Mutating a nanobody against a RelE/ParE family toxin

The target is a type II toxin-antitoxin system RelE/ParE family toxin: MAKITIKPQALSQFDEIVKSVIEFTGFETSGIRLQSDIFDKIEQIAFMPLSGRAREDGTRETFVRRYRIVYDYDRQADEVIILAIIHSSRLYPRL

The starting binder is a nanobody, numbered sequentially rather than by an antibody scheme: QVQLQESGGGLVQAGGSLRLSCAASGNTFRILIMGWYRQAPGKEREFVAGISGRFLFIADSVKGRFTISRDNAKNTVYLQMNSLKPEDTAVYYCAAKDRITFEWYWGQGTQVTVSS

Computed backbone of the complex, before any changes:
């Protein structure tokens, strides 16, 4: 399995998403489930780093629930770098 | 409740190395992410590095110079800081993210001073 590194901006986006879901639903358990789903998806990316859809800028994307995970795969280092975790309706910014 | 105990800060010359330690105690099963923030005088507190299971979180400004690791048996994370620069001078805070409330626990901070 590839090494997994998560950029601080993706951590910040993840944190905002989980807090939003708790606020919207009123239940911390909804946040716990979302955390688990996102982390499980990142582990799936590490198992199959090329499984995500390639983008024109060389990054890759995949989805969990309503969220887009944008990542890069460094083949020589065997490393997955999580660049963004955003709602699927948002535009992906160039990093 | 989670308590964080930091150690290893100090004064070091530019180009030198330091290793910070943070031991967690209490309800450590609640910890999702454990790591380090830093705050230089007059600046906002910024994320440095963190670890959650196999996931590493590393700020671009320290990638390649700082390494984070964890000893699961001791509930302790380490920040190995190499090739230190005067710009790394800051108070370094151990931080842990609660997996249930999503709030951060904070240590008291340890001063790292890098002299030119």
């Amino acid at each position: 399995m590839a090494k997994i590194t998560i950029k601080p901006q993706a951590l910040s986006q993840f944190d905002e998403i989980v807090k939003s879901v708790i606020e919207f639903t009123g239940f911390e358990t909804s946040g716990i489930r979302l955390q688990s789903d996102i982390f499980d998806k990142i582990e799936q990316i590490a198992f199959m780093p090329l499984s995500g859809r390639a983008r024109e800028d060389g990054t890759r994307e995949t989805f969990v629930r309503r969220y887009r995970i944008v990542y890069d795969y460094d083949r020589q280092a065997d490393e997955v770098i999580i660049l963004a975790i955003i709602h699927s309706s948002r535009l992906y910014p160039r990093l | 409740q989670v308590q964080l105990q930091e150690s290893g800060g100090g004064l070091v010359q530019a180009g030198g190395s330091l290793r910070l330690s943070c031991a967690a105690s209490g309800n450590t099963f609640r910890i999702l992410i454990m790591g380090w923030y830093r705050q230089a005088p007059g600046k906002e507190r910024e994320f440095v590095a963190g670890i959650s299971g196999r996931f590493l979180f590393i700020a671009d400004s320290v990638k390649g110079r700082f390494t984070i690791s964890r000893d699961n048996a001791k509930n302790t994370v380490y920040l190995q800081m190499n090739s230190l620069k005067p710009e790394d001078t800051a108070v370094y805070y151990c931080a842990a993210k609660d997996r249930i409330t999503f709030e951060w626990y904070w240590g008291q901070g340890t001063q790292v001073t890098v002299s030119s």

All structures and binding effects described here are computed predictions, not experimental measurements.

The starting design is the reference until a variant improves on it. The first step is F55Y in the binder's CDR2, and predicted binding is greatly impaired. F55 sits among target I4, I6, F39, I42 and E43, a mostly nonpolar site where strand meets helix. The variant has no reliable pose, so its contacts are unknown, but the added hydroxyl may be too bulky or too polar for this site.

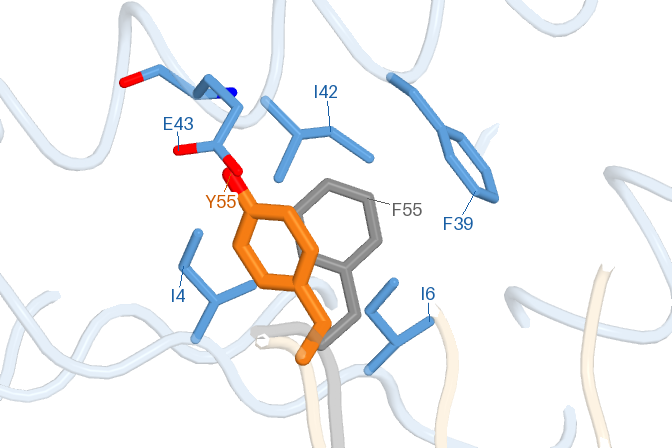
F55Y laid onto the earlier pose, with the old side chain gray, the new one orange, and target I4, I6, F39, I42 and E43 blue. These views use one predicted model apiece and draw its polar contacts as dashes; the description keeps to bonds found in a majority of the models.

In the R54E/L56M variant, the binder's predicted hold on the target is weaker. In the reference CDR2, R54 touches target M1, hydrogen-bonds to the A2 backbone and forms a salt bridge with E43, while binder L56 pairs its backbone with target I4 and I6. The variant docks differently: E54 meets target R65 and R66, and M56 has no lasting partner. An acid facing E43 plausibly disfavors the original pose, though either mutation could contribute.

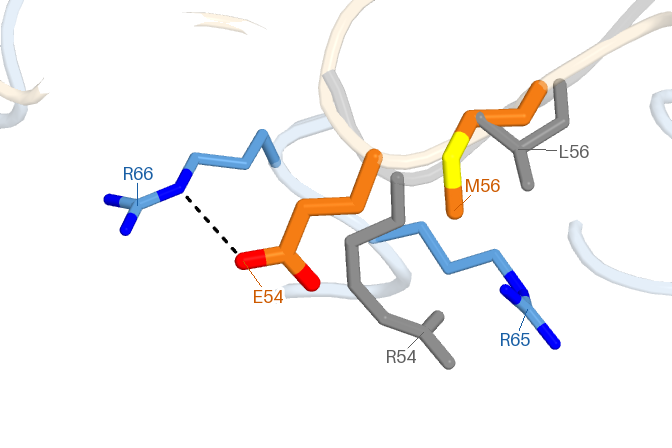
R54E/L56M with target R65 and R66, the old binder laid onto the new pose.

Modelling places R54K/F102V far below the reference. F102, in CDR3, lies against target V18, I22, G31, I32 and Q35. Valine offers much less surface there, and lysine keeps the charge at binder position 54 but changes its reach and hydrogen bonding. No dependable complex emerges, and the two effects cannot be separated.

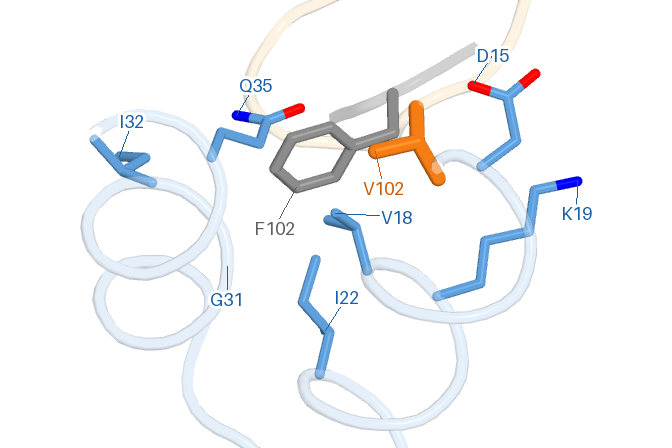
F102V beside target V18, I22, I32 and Q35.

For F57M in CDR2, predicted binding is impaired. The F57 ring touches target I6 and L11, whereas methionine keeps only I6. Binder F47 also loses target P8 and L11, although binder I33 picks up L11, and F102 trades target I22 for D15 and K19. The rigid ring seems to organize this patch better than a flexible chain does.

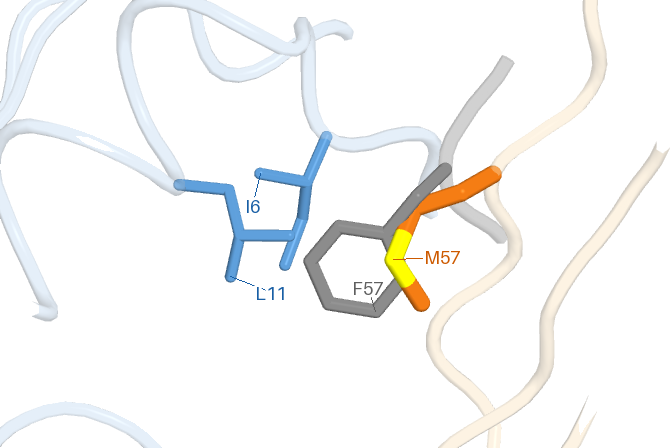
F57M beside target I6 and L11.

With L56N/F57S, the binder's hold is expected to be much weaker. The original residues pair with the target strand at I4 and I6 and cover I6 and L11. Two polar replacements remove hydrophobic surface and may loosen that pairing, but the variant cannot be placed well enough to tell.

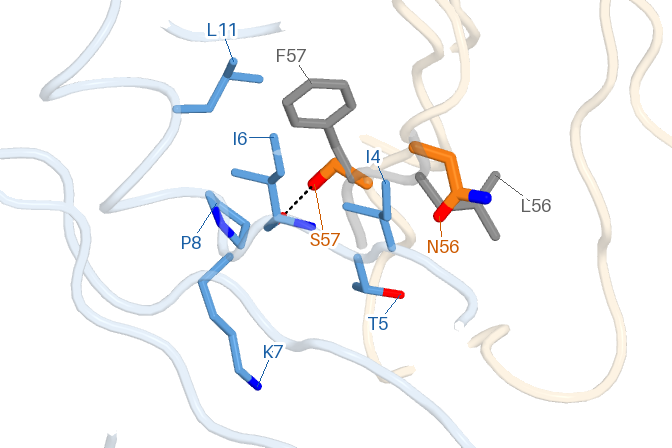
L56N/F57S along target I4 to P8 and L11.

The prediction for F57L falls far below the reference. Leucine is hydrophobic, yet it yields no trustworthy pose. Together with the methionine result, this suggests that spanning target I6 and L11 takes the size and flat shape of a ring.

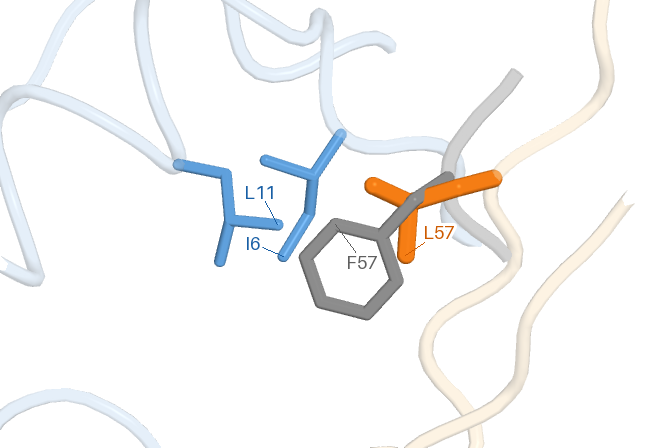
F57L beside target I6 and L11.

Computed binding of the S52I/R99Y variant is severely impaired. S52 in CDR2 only grazes target F39, and R99 in CDR3 only brushes target I32 and Q35. These slight contacts do not explain the loss, and the variant's placement is uncertain. A residue that makes little contact is not necessarily free to change.

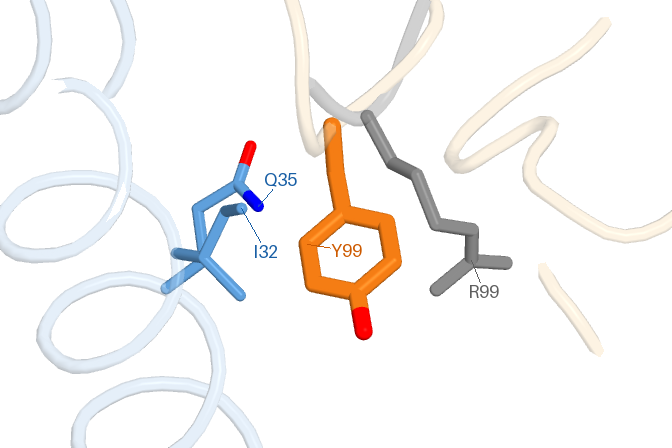
R99Y laid onto the earlier pose, near target I32 and Q35.

In the R54K/F102L variant, the modelled hold is much weaker, and no clear pose forms. Leucine offers more bulk than valine to the target surface around V18 and I22, but does not rescue the pair. Both double mutants share R54K, which could disturb the salt bridge to target E43, so neither proves that binder position 102 needs a ring.

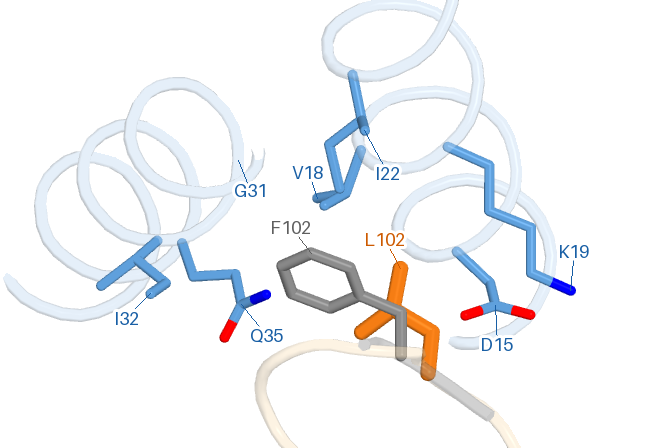
F102L beside target V18, I22, I32 and Q35.

Modelling puts F102Y far below the reference. The ring survives, so the loss points to the added hydroxyl. It may be hard to accommodate near target V18, I22 and I32, although there is no credible structure of the variant to check.

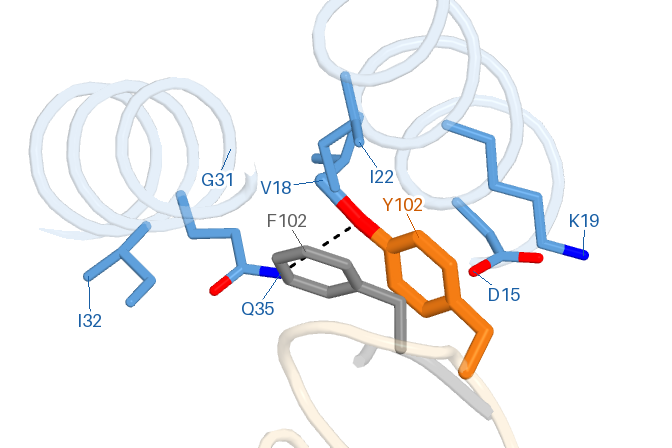
F102Y beside target V18, I22, I32 and Q35.

For I58L/T101I, predicted binding is greatly improved, and this variant becomes the reference. I58 in CDR2 only skims target I6 and P8, whereas L58 makes a backbone hydrogen bond with I6, extending the pairing made by binder L56. Position 101 in CDR3 stays in marginal contact with target E28. Elsewhere, binder L32 gains target F14, F102 gains target D15 and loses G31, and I100 loses target I32. Leucine, which branches farther from the backbone than isoleucine, may let the strands settle together, but neither mutation is tested alone.

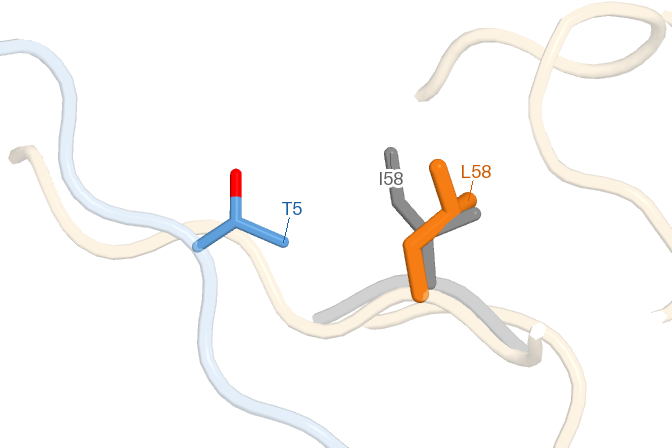
I58L beside target T5.

With L58Y, the predicted hold is much weaker than in the new reference. Tyrosine has the same backbone atoms to offer target I6, yet the variant finds no convincing pose. Its larger ring may obstruct the close approach that the hydrogen bond requires.

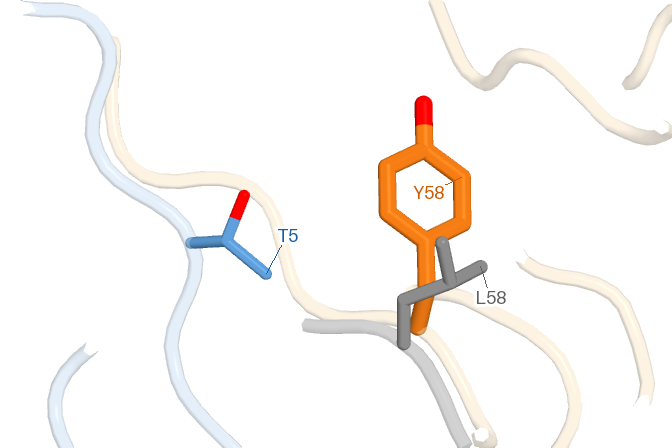
L58Y beside target T5.

The calculation ranks F102K far below the reference. At this stage F102 rests against target F14, D15, V18, K19, I22 and Q35. Lysine could in principle pair with D15, but no reliable complex appears. A positive charge among nonpolar residues and beside target K19 is probably too costly.

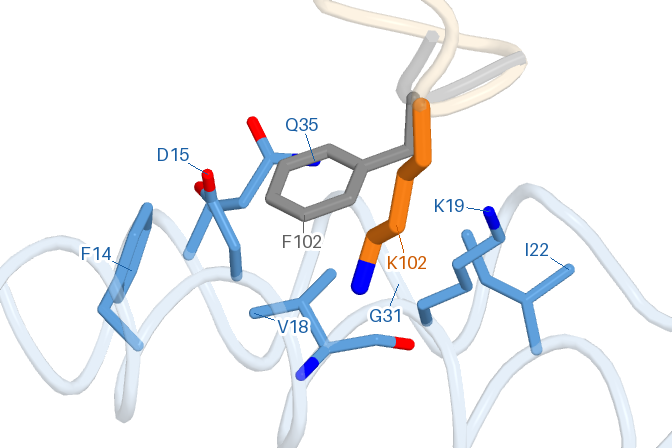
F102K laid onto the earlier pose, near target F14, D15, V18, K19, I22 and Q35.

Predicted binding of the L56S variant is sharply impaired. L56 bonds to target I4 and I6 through its backbone, so those contacts alone do not explain why serine leaves the pose unresolved. A small polar residue may be less able to keep this stretch extended or to shield its hydrogen bonds from water.

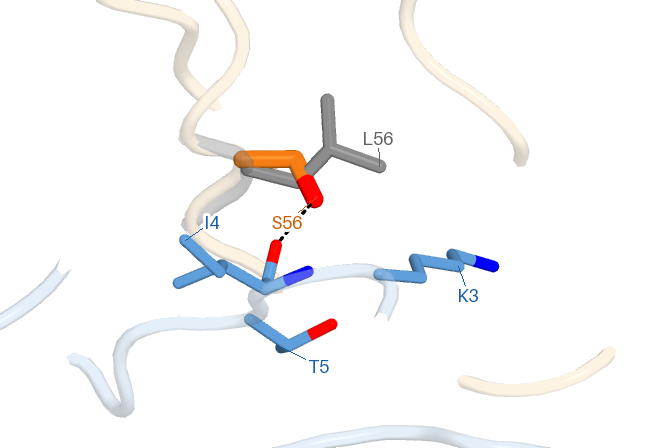
L56S beside target K3, I4 and T5.

In the F102I variant, the binder's modelled hold is about the same, and the reference keeps F102. Isoleucine retains target V18, K19 and I22 while giving up F14, D15 and Q35, and binder K97 now also leans on D15. In this background a ring is dispensable, and a suitably shaped nonpolar side chain appears to suffice.

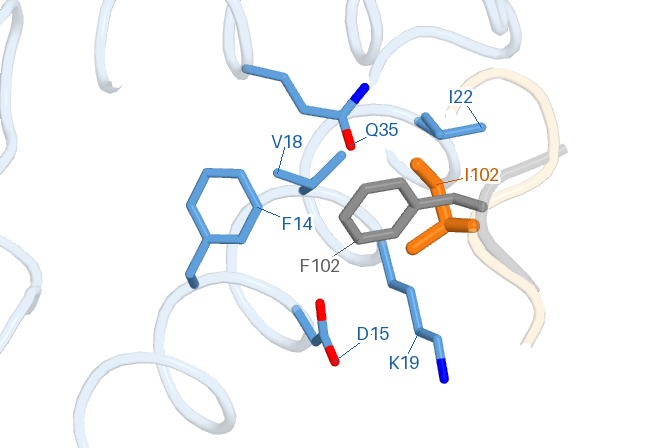
F102I beside target F14, D15, V18, K19, I22 and Q35.

Modelling places R54D far below the reference. Arginine's contact with target M1 and salt bridge with E43 give way to a different pose, in which D54 bonds to the backbone of target R65 and pairs with the charge of R66. This echoes the R54E/L56M step, and shows that an acid at 54 alone is enough to relocate the modelled binder. A new salt bridge need not make up for the interface left behind.

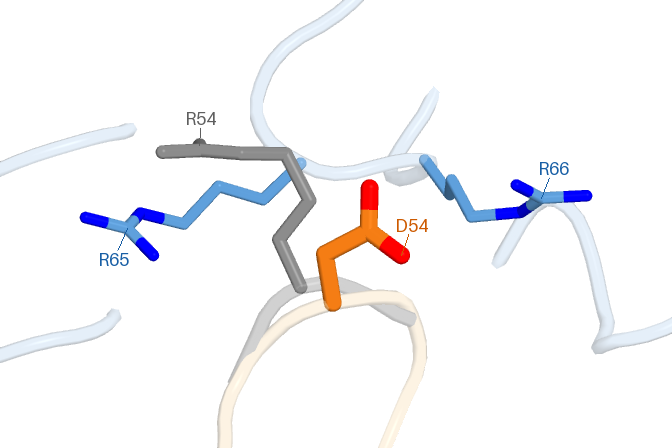
R54D with target R65 and R66, the old binder laid onto the new pose.

For F57D, computed binding is greatly impaired, with no well-defined complex. Aspartate removes the ring that covers target I6 and L11 and would set a charge against them, both likely penalties on a hydrophobic patch.

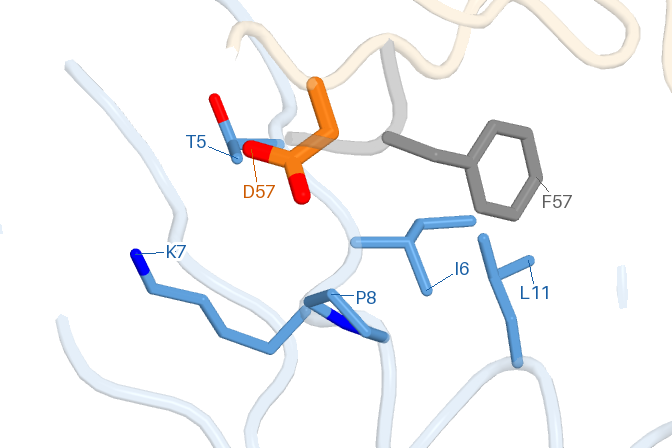
F57D beside target T5 to P8 and L11.

With K97L in CDR3, the binder's predicted hold is stronger, and the mutation is kept. K97 forms a salt bridge with target D15, whereas L97 has no persistent target contact, and binder I100 regains target I32. The contacts explain this only in part. Salt bridges often yield little once the cost of shedding water is paid, and leucine may help CDR3 adopt a more suitable shape.

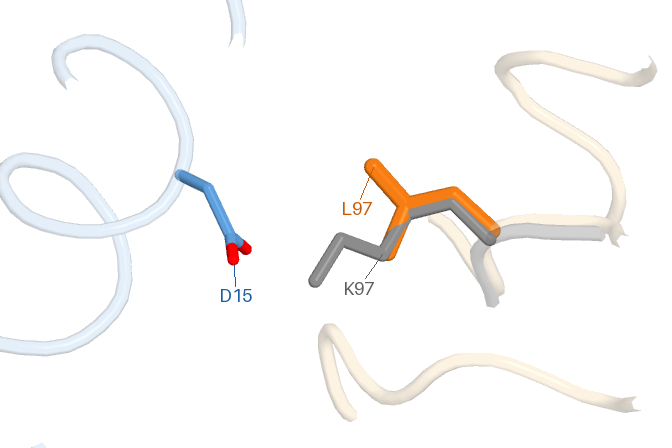
K97L beside target D15.

The best design overall carries I58L/K97L/T101I, has a confidently modelled interface, and is predicted to bind far better than the start: QVQLQESGGGLVQAGGSLRLSCAASGNTFRILIMGWYRQAPGKEREFVAGISGRFLFLADSVKGRFTISRDNAKNTVYLQMNSLKPEDTAVYYCAALDRIIFEWYWGQGTQVTVSS

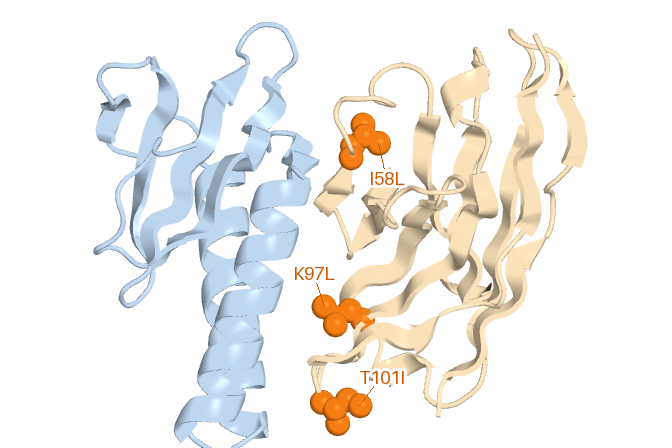
The final complex, with the target pale blue, the binder pale orange, and the I58L/K97L/T101I side chains as orange spheres.

The predictions favor a binder whose CDR2 pairs with the target strand at I4 and I6, using the backbones of L56 and L58. Side chains matter even there, since serine at 56 and tyrosine at 58 both fare badly. Phenylalanine is favored at binder position 55, in the site formed by target I4, I6, F39 and I42, and at 57, across target I6 and L11, where every replacement tried is worse. Arginine at 54 suits target E43, while acids there go with a different, poorer pose.

In CDR3, the predictions favor phenylalanine or isoleucine at 102 against target V18 and I22, and leucine over lysine at 97. Isoleucine at 101 is supported only together with L58. Binder L32 and F47 add nonpolar contact, and D60 and K63 form salt bridges with target K7 and E79, though no step tests these four. The changes to avoid also include a hydroxyl on the ring at 55 or 102, aspartate at 57, lysine at 102, and the S52I/R99Y pair.